User: A phenylalanine side chain sits exposed among the helices of my target site, on the hemerythrin HHE cation binding region from Rhodocyclales. How does the starting minibinder meet it?

Target: MRIRWSSDLETGIRAIDLQHEELIGMLNELDAAYSGGCEQFVLDSVLQRLGAYAEFHFGTEESLMATLPRSEQHAEEHLRQHRGFIEQLSRMRAASSQDAPQTMGILIDFLNEWLYEHILKSDRNLGALLNQKTANSRTQKM

Starting binder: MSELLRIFVQVFVDNGLDLTREEARAKTRAKAAEKGYSDAEVDAGFEVEFDMLDRFFDRFREKFTEEEIEDWKRLFQ

Computed backbone of the complex, before any changes:
């Protein structure tokens, strides 16, 4: 499966949606470079940037989750998903090499599946909670 | 998440929609120096691992209205 950005993926939090667009773009860049037969060092460069951006993105979401009341959070499960992704990505990067080029295809499939499911299930739920918080804040101030 | 990246994320969270790329680097260097990092160590982390984060700051300012920036700030209040 290859993710294409669409409004169906929107969380409603503009900064998060922009970060998701960037991640999807980097994933598509990686896939295009892989399909185009680029050298491993090119693929590794794209993948390093994607990994760093994913950690930045997760940090953004985790900071936002910290603003929510504890009773409204699924923060522990969401954090576990972030840590699990970073650990899995690290393991799969270590296995990827010039000697096993097919492992990049498996990694790209993992990234597509994980990111799509995570956005639809966890990040959109976070967005809904944050939008409700903002709406409640405006009502209370008025 | 590395300590340098965590510092950078906190700079973004505290200021992100009001910063240029250069301002974000400067604030990150200042905060990292409190933890004992040299500017060269911070710059190396940014140039290798976080180049896309710098571009995000520039792109963010291009794409967001003042109202959307204020909405972002309200999320952290």
């Amino acid at each position: 499966m290859r993710i294409r950005w669409s409004s169906d993926l929107e969380t409603g939090i503009r900064a998060i949606d922009l970060q998701h667009e960037e991640l999807i773009g980097m994933l598509n860049e990686l896939d295009a470079a892989y399909s185009g037969g680029c050298e491993q060092f090119v693929l590794d460069s794209v993948l390093q940037r994607l990994g760093a951006y994913a950690e930045f993105h997760f940090g953004t979401e985790e900071s936002l989750m910290a603003t929510l009341p504890r009773s409204e959070q699924h923060a522990e499960e969401h954090l576990r998903q972030h840590r699990g992704f970073i650990e899995q990505l690290s393991r799969m990067r270590a296995a990827s090499s010039q000697d096993a080029p097919q492992t990049m295809g498996i990694l790209i499939d993992f990234l597509n599946e994980w990111l799509y499911e995570h956005i639809l299930k966890s990040d959109r739920n976070l967005g809904a909670l944050l939008n409700q918080k903002t709406a409640n804040s405006r009502t209370q101030k008025m | 998440m590395s300590e340098l990246l965590r510092i950078f994320v906190q700079v973004f969270v505290d200021n992100g929609l009001d910063l240029t790329r250069e301002e974000a680097r400067a604030k990150t260097r200042a905060k990292a120096a409190e933890k004992g990092y040299s500017d060269a160590e911070v710059d190396a982390g940014f140039e290798v691992e976080f180049d896309m984060l710098d571009r995000f700051f520039d792109r963010f300012r291009e794409k967001f209205t003042e109202e959307e920036i204020e909405d972002w700030k309200r999320l952290f209040q």

Advisor: That residue is target Phe56, and the binder surrounds it with Phe8, Val9 and Phe12 from helix 1, plus Leu53 and its own Phe56 from helix 3. Nearby, binder Phe60 and Phe64 cover target Ala15 and Leu18, while binder Glu68 forms a salt bridge with target Arg14. All structures and outcomes here are computed, from predicted complexes assessed at their interface, and none is measured.

User: What happens in the first round, with R59W?

Advisor: R59W scores far below the start, which remains the parent sequence. Binder Arg59, on helix 3, only grazes target Glu22, and with tryptophan there the complex cannot be placed reliably. Trading a flexible positive side chain for a bulky ring may suit this acidic patch poorly, but there is no dependable structure to confirm it.

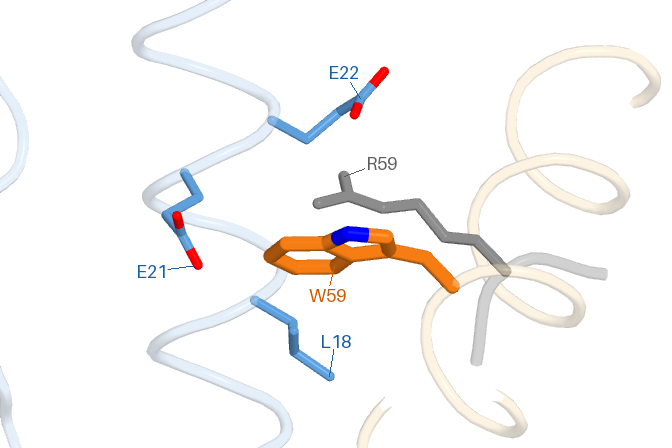
R59W near target Leu18, Glu21 and Glu22, with the old side chain gray, the new one orange and target residues blue. In every panel, a dashed line is a polar contact in that particular model; the text follows the consensus of the predictions, so the two can differ.

User: How about F76Y, on helix 4?

Advisor: F76Y is predicted to be damaging and is left out. Either ring rests against target Ser63 and Leu64, though elsewhere binder Leu5 loses its contact with target Glu55. The added hydroxyl may be awkward to accommodate, but the local contacts show no clear cause.

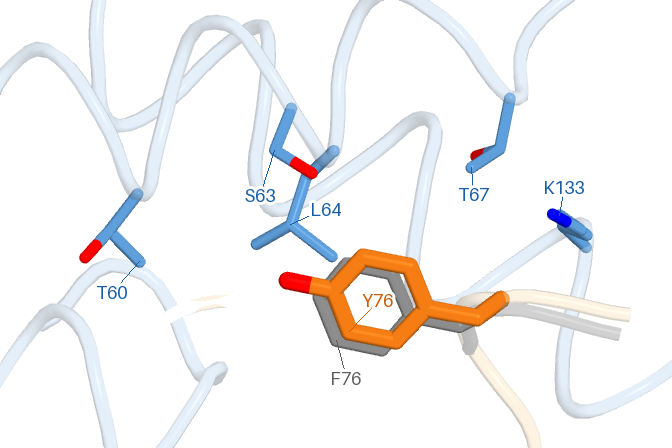
F76Y beside target Thr60, Ser63, Leu64, Thr67 and Lys133.

User: And V9E, on helix 1?

Advisor: V9E is predicted to be neutral, so valine stays. Binder Val9 lies against target Phe56 and Gly59, whereas glutamate only brushes target Arg83. The binder shifts: its Met52 moves from target Arg49 to Phe56, its Leu17 reaches target Ala66, and its Leu75 leaves target Leu64 and Lys133. These gains and losses may cancel.

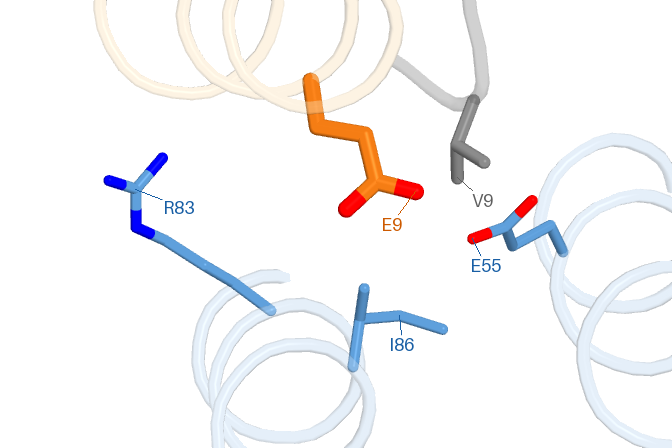
V9E with target Glu55, Arg83 and Ile86, the old binder overlaid on the new pose.

User: What does D54S do?

Advisor: D54S scores far above the parent sequence and is carried forward. Neither aspartate nor serine at this helix 3 position holds a steady contact with the target, but the pose changes. Binder Met1 gains target Phe56 and Gly59, and binder Met52 trades target Arg49 for Ala52, while binder Val9 and Phe60 lose target Gly59 and Leu18, respectively. The benefit seems indirect, perhaps because removing a negative charge lets the binder settle differently against a partly acidic surface.

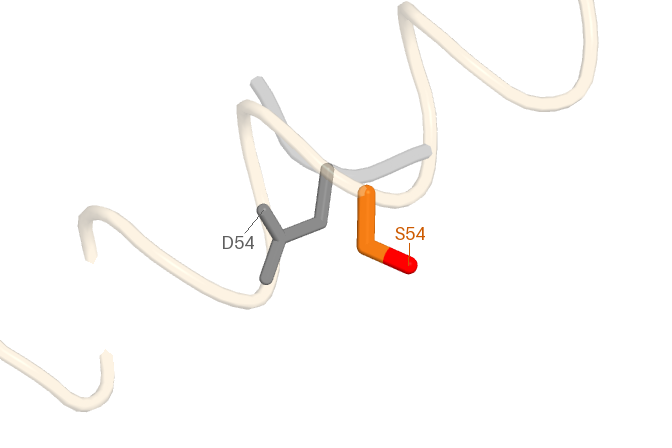
D54S, with no target residue near enough to be drawn.

User: How does M1Q fare?

Advisor: With M1Q, the design is expected to be a much weaker binder. Met1, in the binder's opening loop, spans target Glu55, Phe56 and Gly59, but glutamine hardly reaches Glu55. Binder Trp72 also loses target Phe56, and a new salt bridge from binder Arg6 to target Glu62 does not make up the difference. A polar amide is probably a poor replacement for methionine beside an aromatic ring.

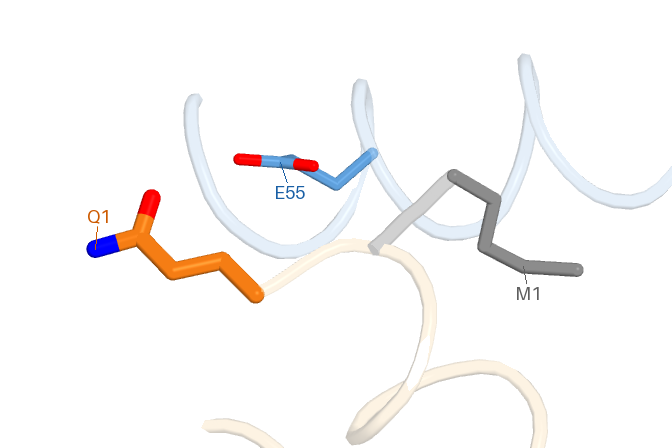
M1Q and target Glu55, with the old binder superimposed on the new pose.

User: What about its neighbour, with S2A?

Advisor: S2A scores below the parent sequence. Binder Ser2 makes a backbone hydrogen bond to target Glu55, which fades to a marginal contact with alanine, and binder Met1 slips off target Phe56. Alanine has the same backbone groups, so the likely cause is a change in how the loop sits.

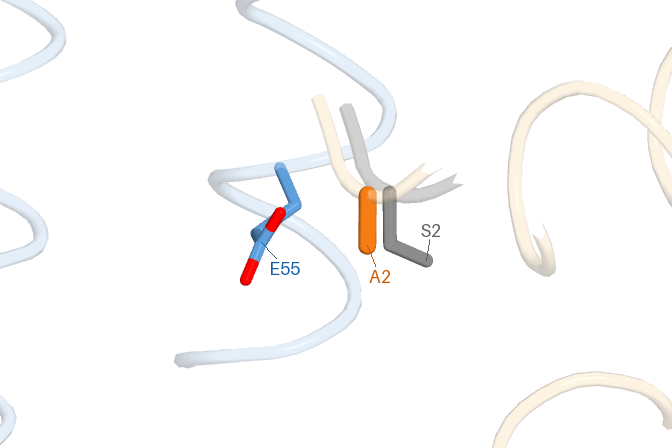
S2A next to target Glu55.

User: What comes of F60W, on helix 3?

Advisor: The substitution is predicted to be deleterious. Binder Phe60 now only skims target Ala15 and Leu18, and tryptophan presses against both, as well as Arg14. However, binder Phe56 loses target Tyr53, and binder Phe64 loses target Ala15. The larger ring may win its contacts at its neighbours' expense.

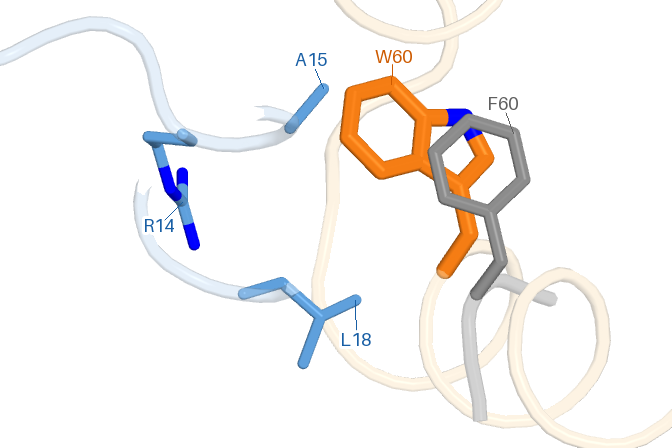
F60W with target Arg14, Ala15 and Leu18.

User: Back at position 1, what about M1R?

Advisor: M1R is predicted to be highly damaging. Arginine gives up methionine's hold on target Phe56 and Gly59 and keeps just a faint contact with Glu55, forming no salt bridge. Binder Ser2 gains a hydrogen bond to that glutamate, but binder Phe56 and Trp72 lose target Tyr53 and Phe56, respectively. As with glutamine, length without a nonpolar tip appears insufficient.

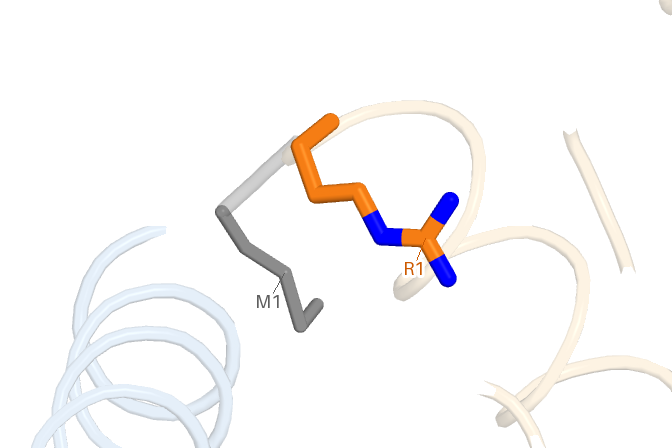
M1R, with the old binder overlaid on the new pose and no target residue close enough to draw.

User: And M1I?

Advisor: M1I also scores far below the parent sequence, so methionine is retained. Isoleucine keeps the contacts with target Glu55 and Gly59 but misses Phe56. Taken together, the three replacements suggest that this position needs both hydrophobic character and the reach of an unbranched chain.

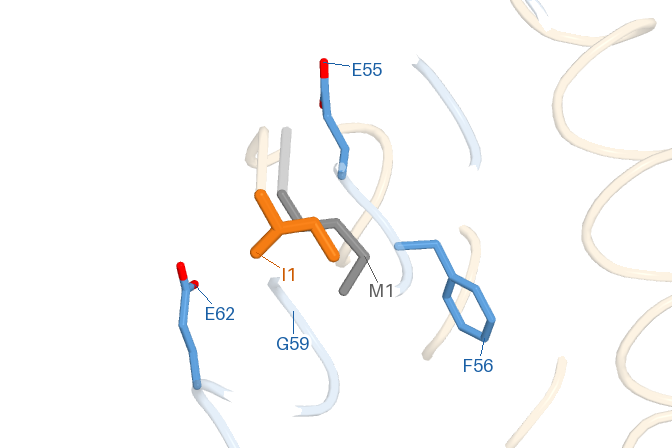
M1I among target Glu55, Phe56, Gly59 and Glu62.

User: What is the effect of W72F, on helix 4?

Advisor: W72F is predicted to be beneficial, and it joins D54S in the parent sequence. Binder Trp72 at this stage contacts only target Phe56, whereas phenylalanine nestles against Ala15 and Thr60 too. Binder Arg55 also leaves the like-charged target Arg49 and pairs with target Glu22. The smaller ring plausibly fits better between the target's helices.

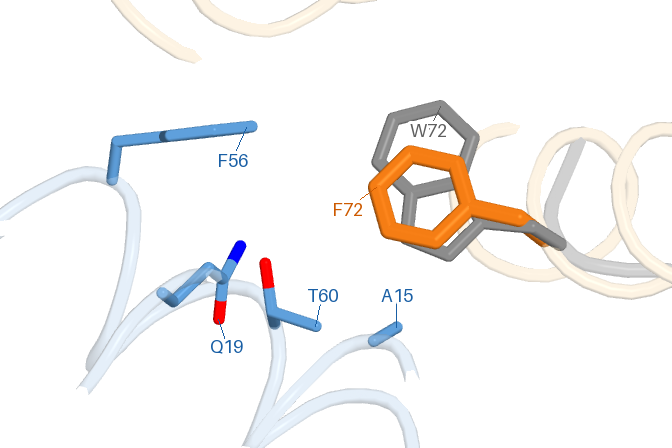
W72F with target Ala15, Gln19, Phe56 and Thr60.

User: How does the round with F64A go?

Advisor: F64A is predicted to be advantageous and is kept too. Binder Phe64, in the loop before helix 4, covers target Arg14, Ala15 and Leu18, while alanine merely grazes Arg14. Elsewhere, binder Phe56 gains target Ala15 and binder Arg59 forms a salt bridge with target Glu21, although some contacts go, including that of binder Met1 with target Glu55. Removing the ring may give helix 3 room to seat itself better.

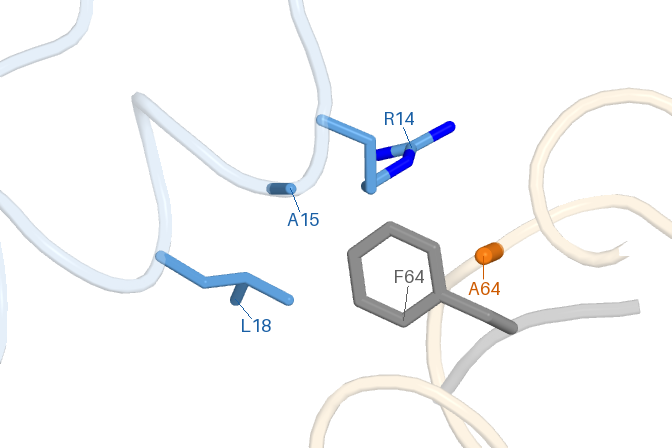
F64A beside target Arg14, Ala15 and Leu18.

User: What does S2V do in this background?

Advisor: S2V scores about level with the parent sequence and is not adopted. Binder Ser2 by now has only a glancing contact with target Glu55, and valine behaves alike, though binder Lys63 loses target Leu18. Unlike in the alanine round, there is no hydrogen bond to lose, which may explain the different outcome.

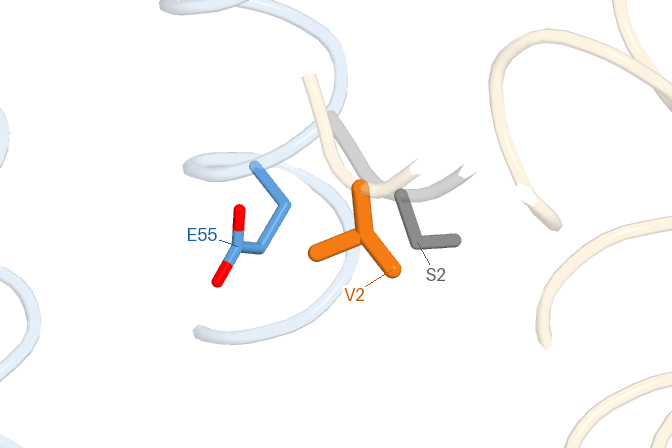
S2V near target Glu55.

User: And M52F, on helix 3?

Advisor: M52F is predicted to be tolerated, without a gain, so methionine stays. Both side chains lie against target Ala52, Tyr53 and Phe56, suggesting that this patch accepts either hydrophobic shape. Binder Arg59 loses its salt bridge to target Glu22 at no evident net cost.

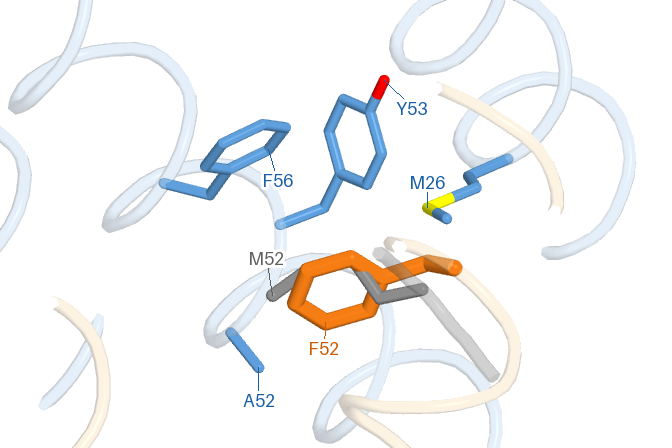
M52F with target Met26, Ala52, Tyr53 and Phe56.

User: What about V48E, on the same helix?

Advisor: The V48E variant is expected to be a weaker binder. Binder Val48 leans on target Arg49. Glutamate keeps that contact and adds hydrogen bonds to target Gln48 and the backbone of Arg49, so the contacts alone do not explain the drop. Stripping water from the carboxylate may cost more than those bonds return.

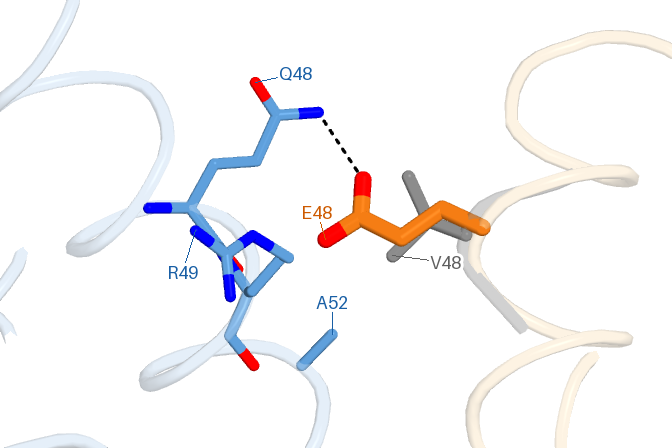
V48E alongside target Gln48, Arg49 and Ala52.

User: How does F76N compare?

Advisor: F76N is predicted to be neutral, leaving the parent sequence unchanged. Binder Phe76 now only brushes target Thr60 and Ser63, so little seems lost when asparagine makes no lasting contact. Binder Met1 also loses target Phe56 here, a caution that this contact alone may not account for methionine's value.

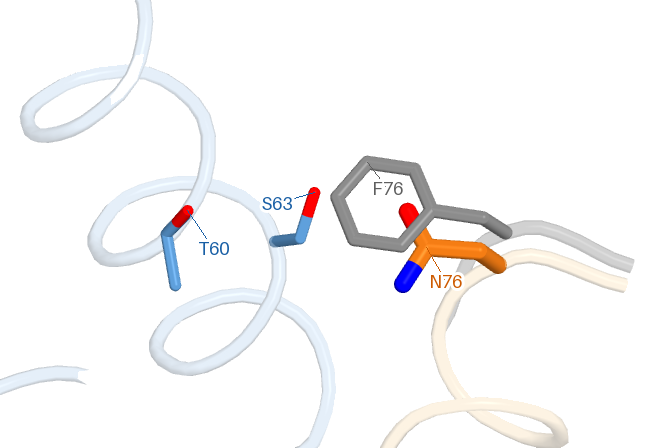
F76N near target Thr60 and Ser63.

User: What happens with R55S, on helix 3?

Advisor: R55S scores about the same as the parent sequence and is not taken up. Binder Arg55 rests against target Glu22 in a salt bridge, while serine has no steady partner, and binder Arg59 loses its bridge to Glu22 as well. Pairing with that glutamate apparently adds little, as is common for salt bridges exposed to water.

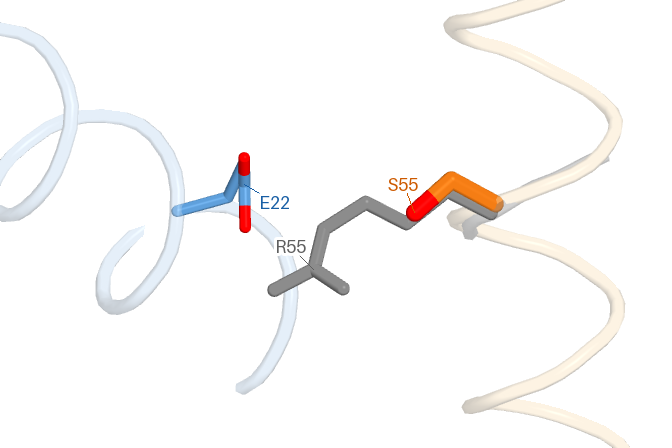
R55S with target Glu22.

User: Which design is best overall?

Advisor: The D54S/F64A/W72F design, which scores far above the start and has a confidently predicted interface.

Its sequence is: MSELLRIFVQVFVDNGLDLTREEARAKTRAKAAEKGYSDAEVDAGFEVEFDMLSRFFDRFREKATEEEIEDFKRLFQ

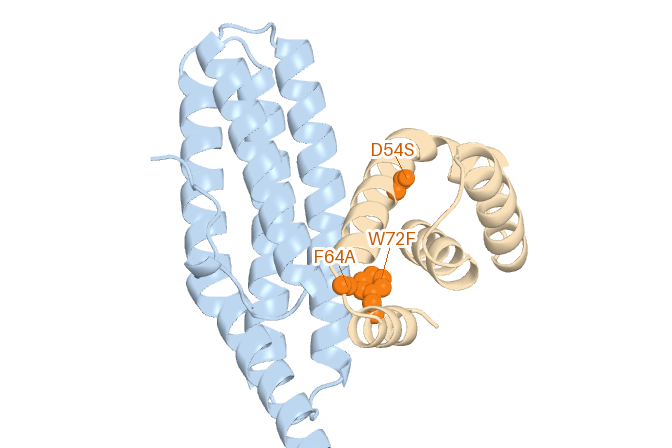
The whole final complex, with the target pale blue, the binder pale orange and side chains that differ from the start as orange spheres.

User: So what does this target want from a binder?

Advisor: The predictions favor a nonpolar cradle for target Phe56, supplied by binder Met1, Leu5, Val9, Met52, Leu53 and Phe56. Position 1 does best with methionine's long, flexible chain, while position 52 takes methionine or phenylalanine, and position 9 tolerates glutamate with a shift in pose. Binder Phe56 and Phe60 cover target Ala15 and Leu18, with binder Phe72 also on Ala15, and binder Leu75 meets target Ser63 and Leu64.

Around that core, binder Glu68 pairs with target Arg14, and binder Arg59 with target Glu21 and Glu22, although the bridges to Glu22 look dispensable. The predictions also favor two small binder residues, serine over aspartate at 54 and alanine over phenylalanine at 64, probably for how they let the rest of the interface settle.

They disfavor tryptophan at binder positions 59, 60 and 72, glutamine, arginine or isoleucine at 1, and glutamate at 48. Alanine at 2 and tyrosine at 76 also score lower in the backgrounds where they appear. On this surface, extra contacts from a single side chain seem to matter less than the fit of the whole binder.